# A minibinder against a β-sheet face of Kin of IRRE-like protein 3

An open β-sheet is an awkward surface to bind, because its few nonpolar side chains lie among polar and charged groups that are already well served by water. A binder has to cover the former without stranding the latter. This site on Kin of IRRE-like protein 3 poses that problem, with Ala47, Val54 and Trp97 set among Arg45, Lys51, Glu52, Glu56 and several serines, threonines and asparagines. All the structures and binding outcomes described here came from computation, and none from experiment.

Target sequence: GSSGSSGTLTVNGPPIISSTQTQHALHGEKGQIKCFIRSTPPPDRIAWSWKENVLESGTSGRYTVETISTEEGVISTLTISNIVRADFQTIYNCTAWNSFGSDTEIIRLKEQGSEMSGPSSG

Starting binder, 90 residues: MIYLLEEIFKKNGFTLKAQKSENGVIIILRKDKEVENKHLNANYKGIKGSILFNGKFPILFLYPEFLKASEKEQEELLKEMSKKVIEAYQ

A model of the two together, with the target as the first chain:
Amino acid sequence: GSSGSSGTLTVNGPPIISSTQTQHALHGEKGQIKCFIRSTPPPDRIAWSWKENVLESGTSGRYTVETISTEEGVISTLTISNIVRADFQTIYNCTAWNSFGSDTEIIRLKEQGSEMSGPSSG
Amino acid sequence: MIYLLEEIFKKNGFTLKAQKSENGVIIILRKDKEVENKHLNANYKGIKGSILFNGKFPILFLYPEFLKASEKEQEELLKEMSKKVIEAYQ
Repeated sequence: GSSGSSGTLTVNGPPIISSTQTQHALHGEKGQIKCFIRSTPPPDRIAWSWKENVLESGTSGRYTVETISTEEGVISTLTISNIVRADFQTIYNCTAWNSFGSDTEIIRLKEQGSEMSGPSSG
Repeated sequence: MIYLLEEIFKKNGFTLKAQKSENGVIIILRKDKEVENKHLNANYKGIKGSILFNGKFPILFLYPEFLKASEKEQEELLKEMSKKVIEAYQ
């Protein structure tokens, strides 16, 4: 006998985080940074960290962390309520743990570019 | 017990801040030296903790079971964790 179909095998291992490593925001507006986490077994903890700050969930100051479990993985979002210039100079770490290990993704904010103004059309 | 950590880390050139979380206690350290980002686990008789090396800011995560542990068990786990941090930043 044969199994007859391609199966999906779930293999335990450390979390794997993928996300766009450069994300864009505008000074004075809300910004969001997202991490997509694939983890089997599911993560024990997820934390965002930057400089001396750590936020696992909820709101602290200008920052809010929300984490959503989906069939394709876990999505964690760090929302910054009002982007300031220093935020473009800050490195944000998204870290996830399970019993097999950890992974960290480094994300930077880049100020959204604008087209250079052309000459007046006179 | 926080006094023990403050004494140990101050002697080794770190500053220390503790904060509570739903998942236990988080201890955030700072030293003017960067190390490679990595994660280590610590375990004393089933009481877990973990260490995130975040450049100049090593971070200790203490799980809820740590809060329920005896003072002696807490001290032993913290001594193990602090040793790992200090060695990494030498």

The starting binder met the target with a five-stranded sheet. Its Ile26, Ile28, Ile59 and Phe61 gathered around target Val54, while its Phe57 lay against the target's Lys51–Glu52 loop and its Tyr63 against target Arg45. Binder Gln19, Ser21, His39 and Asn54 supplied hydrogen bonds. Each variant carried one replacement in the binder and was compared with the reference, meaning the best design up to that point.

## Contacts with the target's Lys51–Glu52 loop and Trp97

F57K was predicted to be severely damaging. Binder Phe57, on strand 5, had rested against target Lys51 and Glu52, and with lysine there the binder could not be placed reliably. Both target residues have methylene groups beneath their charged tips, and a flat ring probably covers these better than a flexible, charged chain.

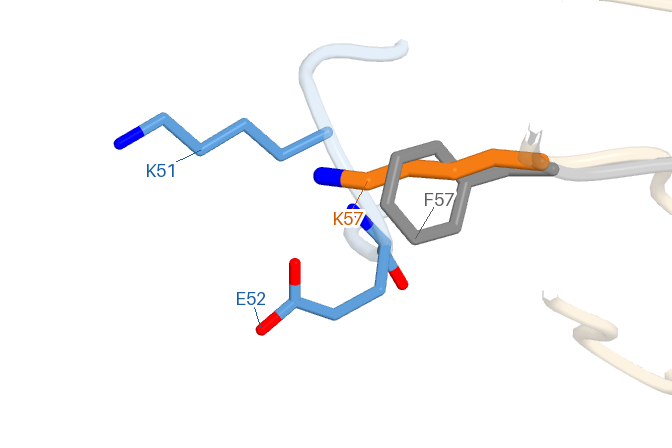
F57K laid onto the reference pose beside target Lys51 and Glu52, with the old side chain gray, the new one orange and target residues blue. In every panel, a dashed line is a polar contact in that particular model; the description keeps to bonds found in a majority of the models.

H39D ranked worse than the reference. On binder strand 3, His39 had hydrogen-bonded to target Trp97 and lain against both Trp97 and Ser102. Aspartate kept no lasting contact, presumably because it is shorter and has no ring to set against the indole. A new hydrogen bond from binder Asn43 to target Ser102 did not make up the difference.

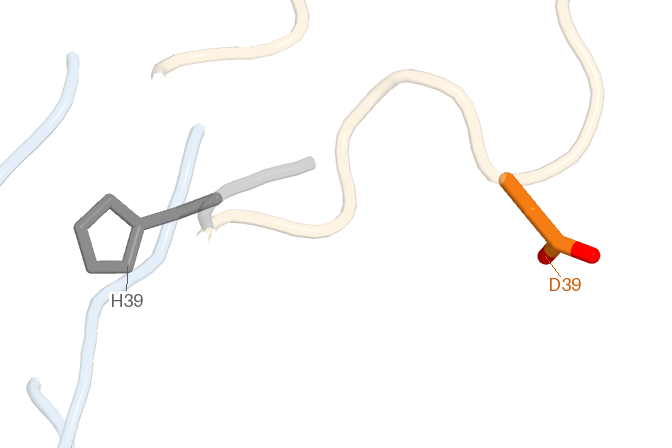
H39D, with the old binder laid onto the new pose and no target residue near enough to draw.

I28D underperformed in silico. Binder Ile28, on strand 2, had covered target Glu52 and Val54, whereas the aspartate only grazed target Ser102 in a different binding pose. A carboxylate is a poor partner for either a valine or another acid, which may explain the move.

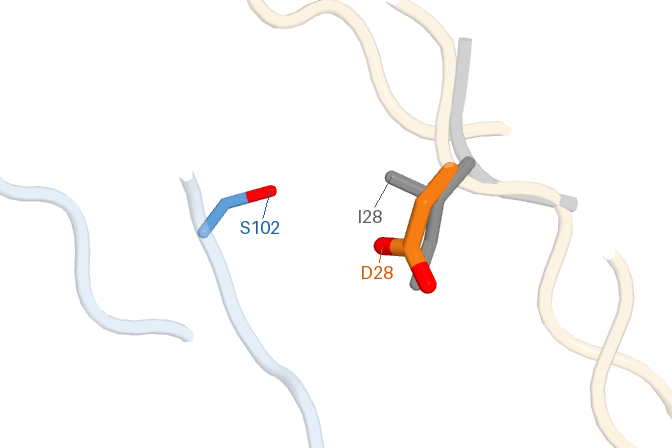
I28D near target Ser102, with the old binder laid onto the new pose.

F57D brought a large predicted loss. The ring that had lain on target Lys51 and Glu52 was gone, and no dependable binding mode emerged. Since both charges had now fared badly at this position, the loss of nonpolar surface seemed a likelier cause than the sign of the charge.

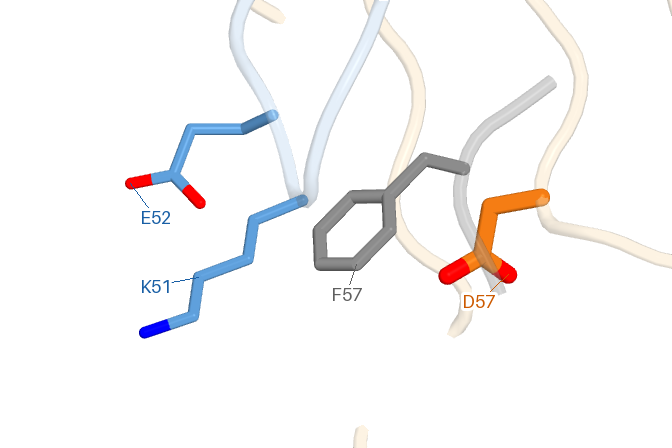
F57D laid onto the reference pose beside target Lys51 and Glu52.

## Binder strand 4

L52V was predicted to impair binding. Binder Leu52 had only brushed target Ser49, Thr95, Trp97 and Thr104. Valine settled against Thr95, but the pose shifted, and although binder Asn23 gained a hydrogen bond to target Glu56, binder His39 left target Ser102 and binder Phe61 left target Arg45. The leucine may have served as a spacer between the sheets.

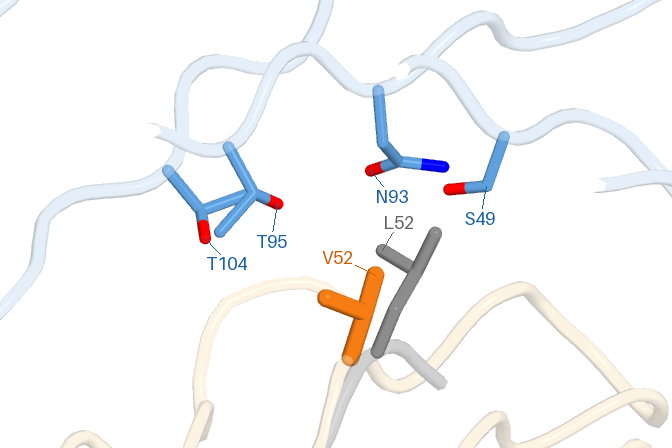
L52V among target Ser49, Asn93, Thr95 and Thr104, with the old binder laid onto the new pose.

L52R ranked far worse. Leucine's light contacts gave way to a complex with no well-defined arrangement. The target surface here is fairly polar but uncharged, so a long arginine would probably be confined without a counter-charge.

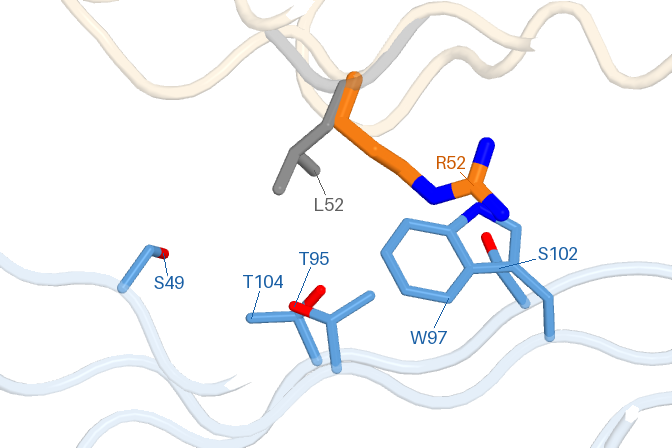
L52R laid onto the reference pose near target Ser49, Thr95, Trp97, Ser102 and Thr104.

N54Y underperformed badly in silico. Binder Asn54 had made two hydrogen bonds, one to the backbone of target Lys51 and one to target Asn93, and the tyrosine variant had no trustworthy pose. A compact amide can donate and accept at short range, a geometry that a hydroxyl at the end of a ring is unlikely to reproduce.

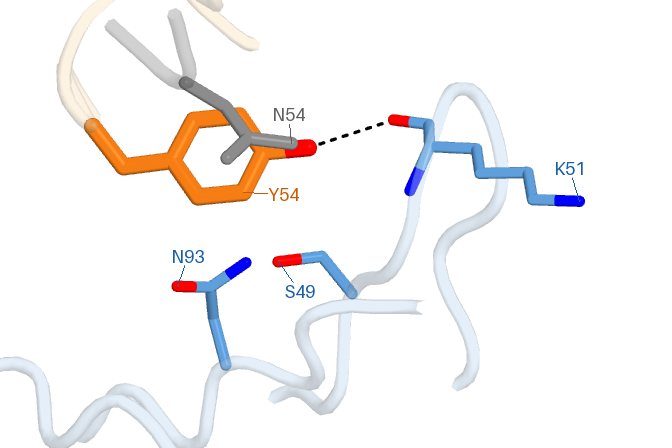
N54Y with target Ser49, Lys51 and Asn93.

## Binder strand 5 and the loop at position 33

F57V was predicted to impair binding heavily. Valine still touched target Lys51 but no longer reached Glu52. That glutamate was taken up by binder Arg30, through packing and a salt bridge, and by binder Lys17, through a hydrogen bond to its backbone, while binder His39 lost target Ser102. Nonpolar character alone was apparently insufficient, and the new polar contacts did not compensate.

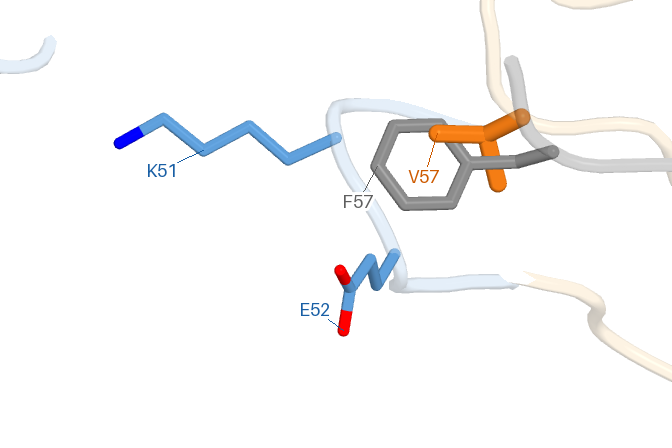
F57V with target Lys51 and Glu52.

K33E came with a predicted loss. Neither lysine nor glutamate in this binder loop held any persistent contact with the target, yet the pose shifted and binder His39 came away from target Ser102. The contacts do not explain why.

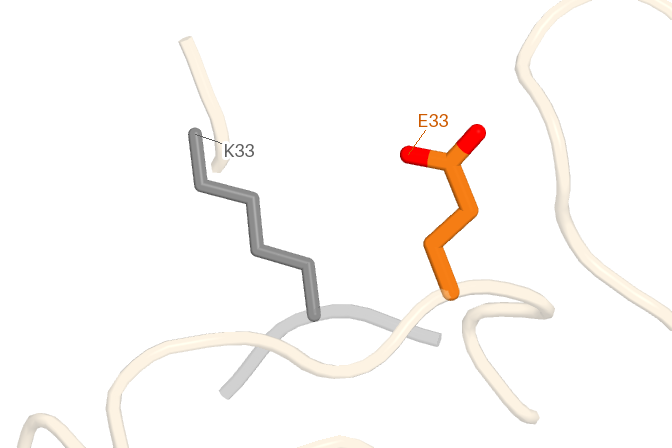
K33E, with the old binder laid onto the new pose and no target residue within drawing distance.

F61W ranked well below the reference. Binder Phe61 had spanned target Arg45, Ala47, Val54 and Trp97, joining the nonpolar parts of the site. With tryptophan the binder found no convincing placement, which suggests that the space is too closely fitted for a larger ring.

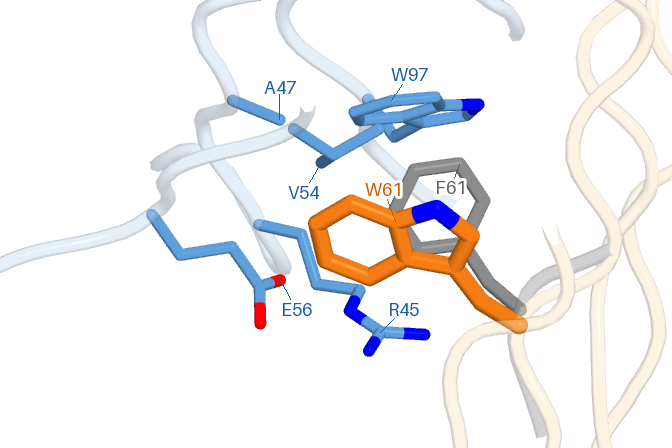
F61W laid onto the reference pose among target Arg45, Ala47, Val54, Glu56 and Trp97.

F61M was also predicted to be highly damaging. Methionine is nonpolar and can adapt its shape, but it too left the pose uncertain where phenylalanine had bridged those target residues. The two variants together point to a need for both the size and the flat face of a phenyl ring.

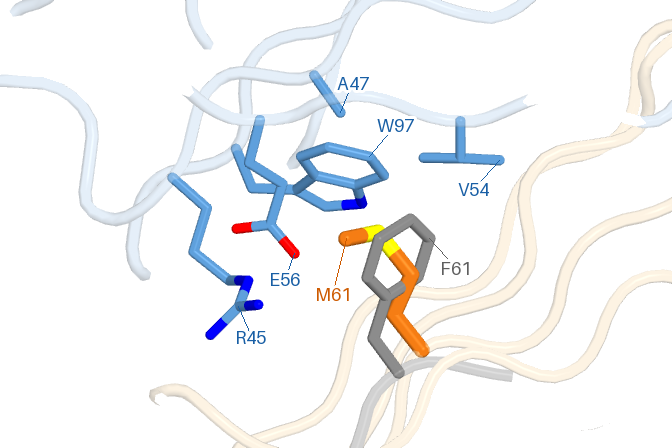
F61M among target Arg45, Ala47, Val54, Glu56 and Trp97.

F57H produced another large predicted loss. Histidine kept an aromatic ring at the position facing target Lys51 and Glu52, but no reliable complex resulted. Every replacement tried here was smaller or more polar than phenylalanine, so a broad nonpolar face is the simplest inference that fits them all.

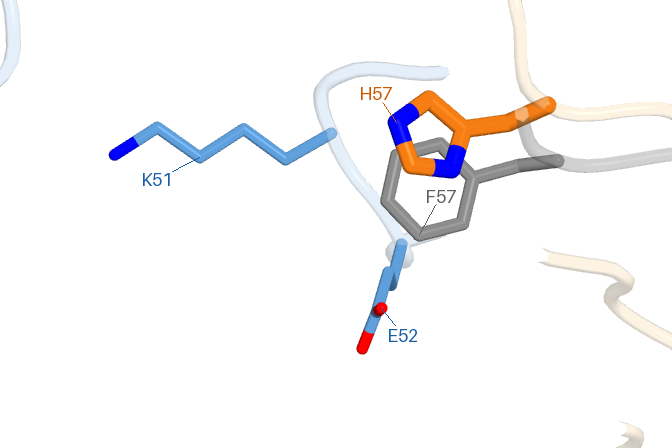
F57H with target Lys51 and Glu52.

## Light contacts at binder positions 23, 52 and 62

N23E fell far behind the reference in silico. Binder Asn23, in a loop, had only skimmed target Arg45 and Glu56, and with glutamate the binding mode was unresolved. An acid might pair with Arg45, but it would also be close to target Glu56 and Asp44, and repulsion may have prevailed.

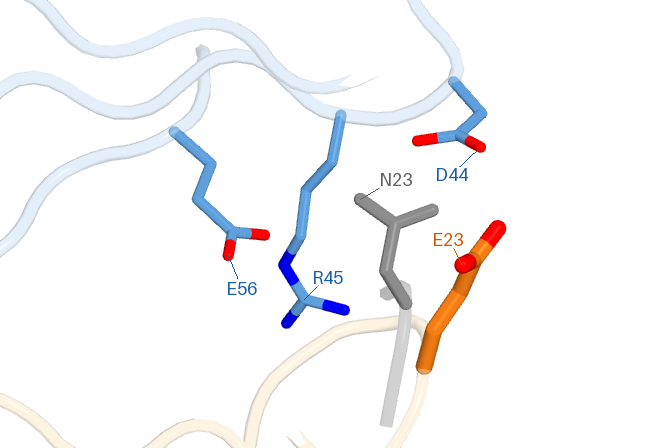
N23E with target Asp44, Arg45 and Glu56.

L52F ranked worse. The ring pressed against target Asn93 and Thr104 more firmly than leucine had, but binder Phe61 lost its contact with target Ala47 and Val54. The added bulk may have propped the sheets apart. With smaller, larger and charged side chains all underperforming, leucine appeared to set a suitable spacing.

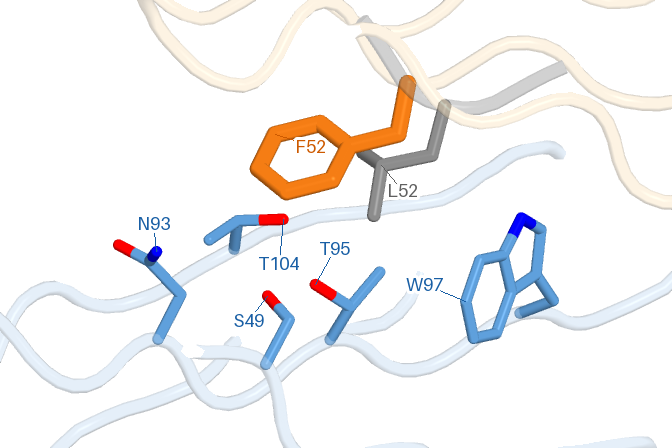
L52F among target Ser49, Asn93, Thr95, Trp97 and Thr104.

For L62K, the prediction was a steep loss of binding. Binder Leu62, on strand 5, had made only a glancing contact with target Arg45, and the lysine variant could not be positioned with confidence. Repulsion from the arginine or disturbance of the binder's own packing could be responsible, but so slight a contact does not settle the matter.

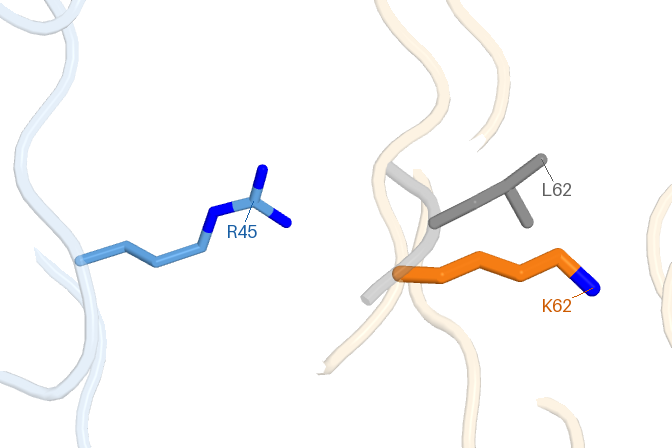
L62K laid onto the reference pose beside target Arg45.

## Around the target's Arg45 and its Glu52–Glu56 segment

I26M outperformed the reference in silico. On binder strand 2, Ile26 had lain against target Val54 and Glu56, and methionine kept only Val54. Binder Asn23 gained hydrogen bonds to target Glu56 and, through the backbone, to target Arg45, while binder Asn37 reached target Ile91. Against this, binder Gln19 and Ile59 lost their contacts with target Val54, and binder Phe61 lost target Arg45. An unbranched, flexible side chain may have let the sheet settle differently while keeping Val54 covered. This variant became the reference.

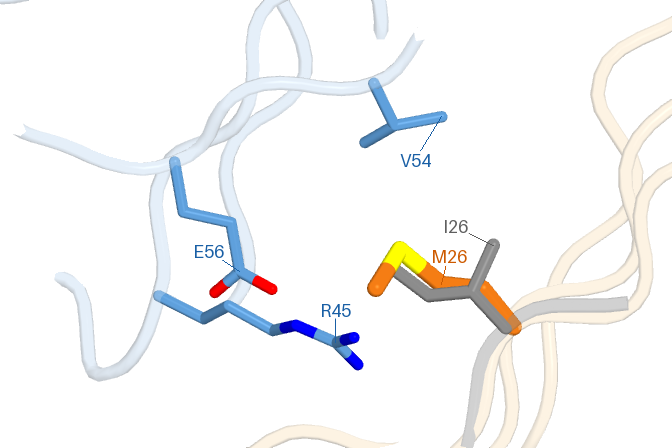
I26M with target Arg45, Val54 and Glu56, the old binder laid onto the new pose.

Y63F, made on the I26M background, gave a predicted gain. In that reference, Tyr63 in a binder loop had rested on target Trp97 and hydrogen-bonded to the backbone of target Gly101. Phenylalanine gave up the bond and lay against both Arg45 and Trp97. Binder Gln19 recovered its bond to the target's Val54 backbone, and binder Met26 and Ser50 met target Glu56 and Trp97, respectively. Binder His39, Asn41 and Lys48 lost contacts with target Asp103, Ser102 and Ser99, in that order. Removing the hydroxyl may have freed the ring to sit better, and I26M/Y63F became the reference.

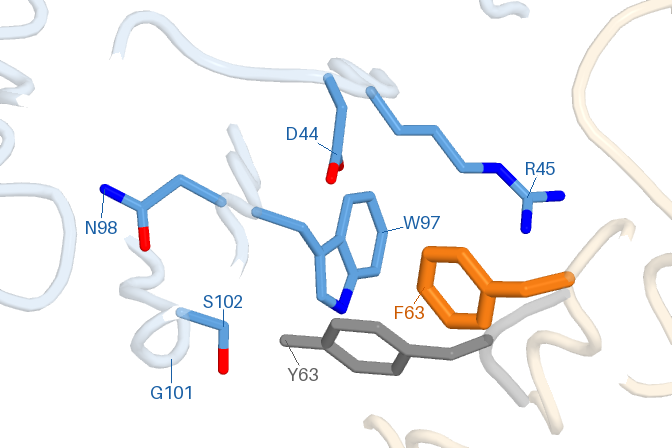
Y63F with target Asp44, Arg45, Trp97, Asn98, Gly101 and Ser102.

K17A, added to I26M/Y63F, ranked far worse. Lysine and alanine on binder strand 1 both made only marginal contact with target Glu52. However, binder Gln19 lost its hydrogen bond to the target's Val54 backbone, and binder Ser21 and Asn23 lost theirs to target Glu56. New contacts from binder Met26, His39 and Lys48 to target Trp97, Asp103 and Phe100, respectively, did not offset this. The lysine's charge may help hold that edge near the acidic segment, though its direct contact cannot account for the loss.

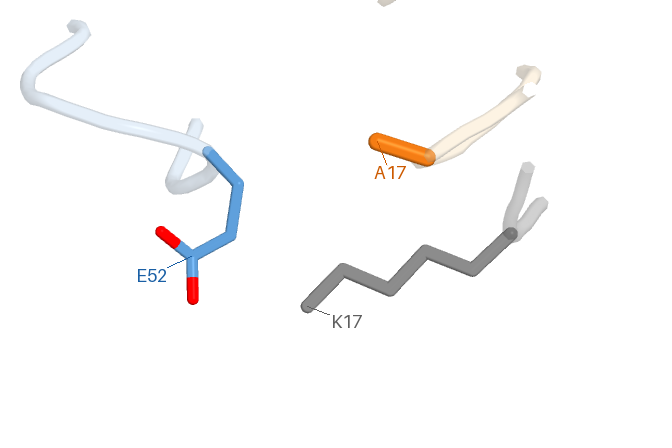
K17A with target Glu52.

## What the target wants from a binder

The best design overall was I26M/Y63F, which ranked far better than the starting binder and had a confidently predicted interface.

Final binder: MIYLLEEIFKKNGFTLKAQKSENGVMIILRKDKEVENKHLNANYKGIKGSILFNGKFPILFLFPEFLKASEKEQEELLKEMSKKVIEAYQ

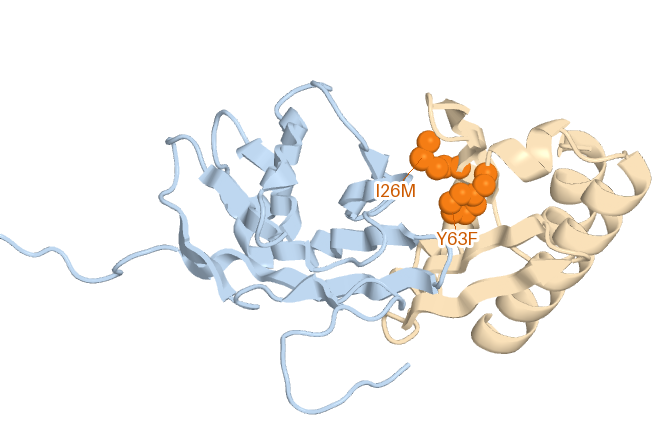
The whole final complex, with the target pale blue, the binder pale orange and the side chains that differ from the start as orange spheres.

The predictions favor nonpolar cover of closely matched size. That means phenylalanine at binder position 61 across target Arg45, Ala47, Val54 and Trp97, at 57 on target Lys51 and Glu52, and at 63 against target Arg45 and Trp97. Binder Met26, Ile28 and Ile59 complete the cover of target Val54, and leucine suits binder position 52.

Around these, the predictions favor neutral hydrogen-bonding side chains: binder Asn54 for the target's Lys51 backbone and Asn93, binder His39 by target Trp97 and Thr104, and binder Asn23 for target Glu56. Binder Gln19 and Ser21 add bonds along that edge, and binder Lys48 pairs with target Asp44, although these three were never varied.

The predictions disfavor new charges at binder positions 23, 28, 39, 52, 57 and 62, and added bulk at 52, 54 and 61. They also argue for keeping binder Lys17 and Lys33, since even residues with little or no target contact mattered to predicted binding.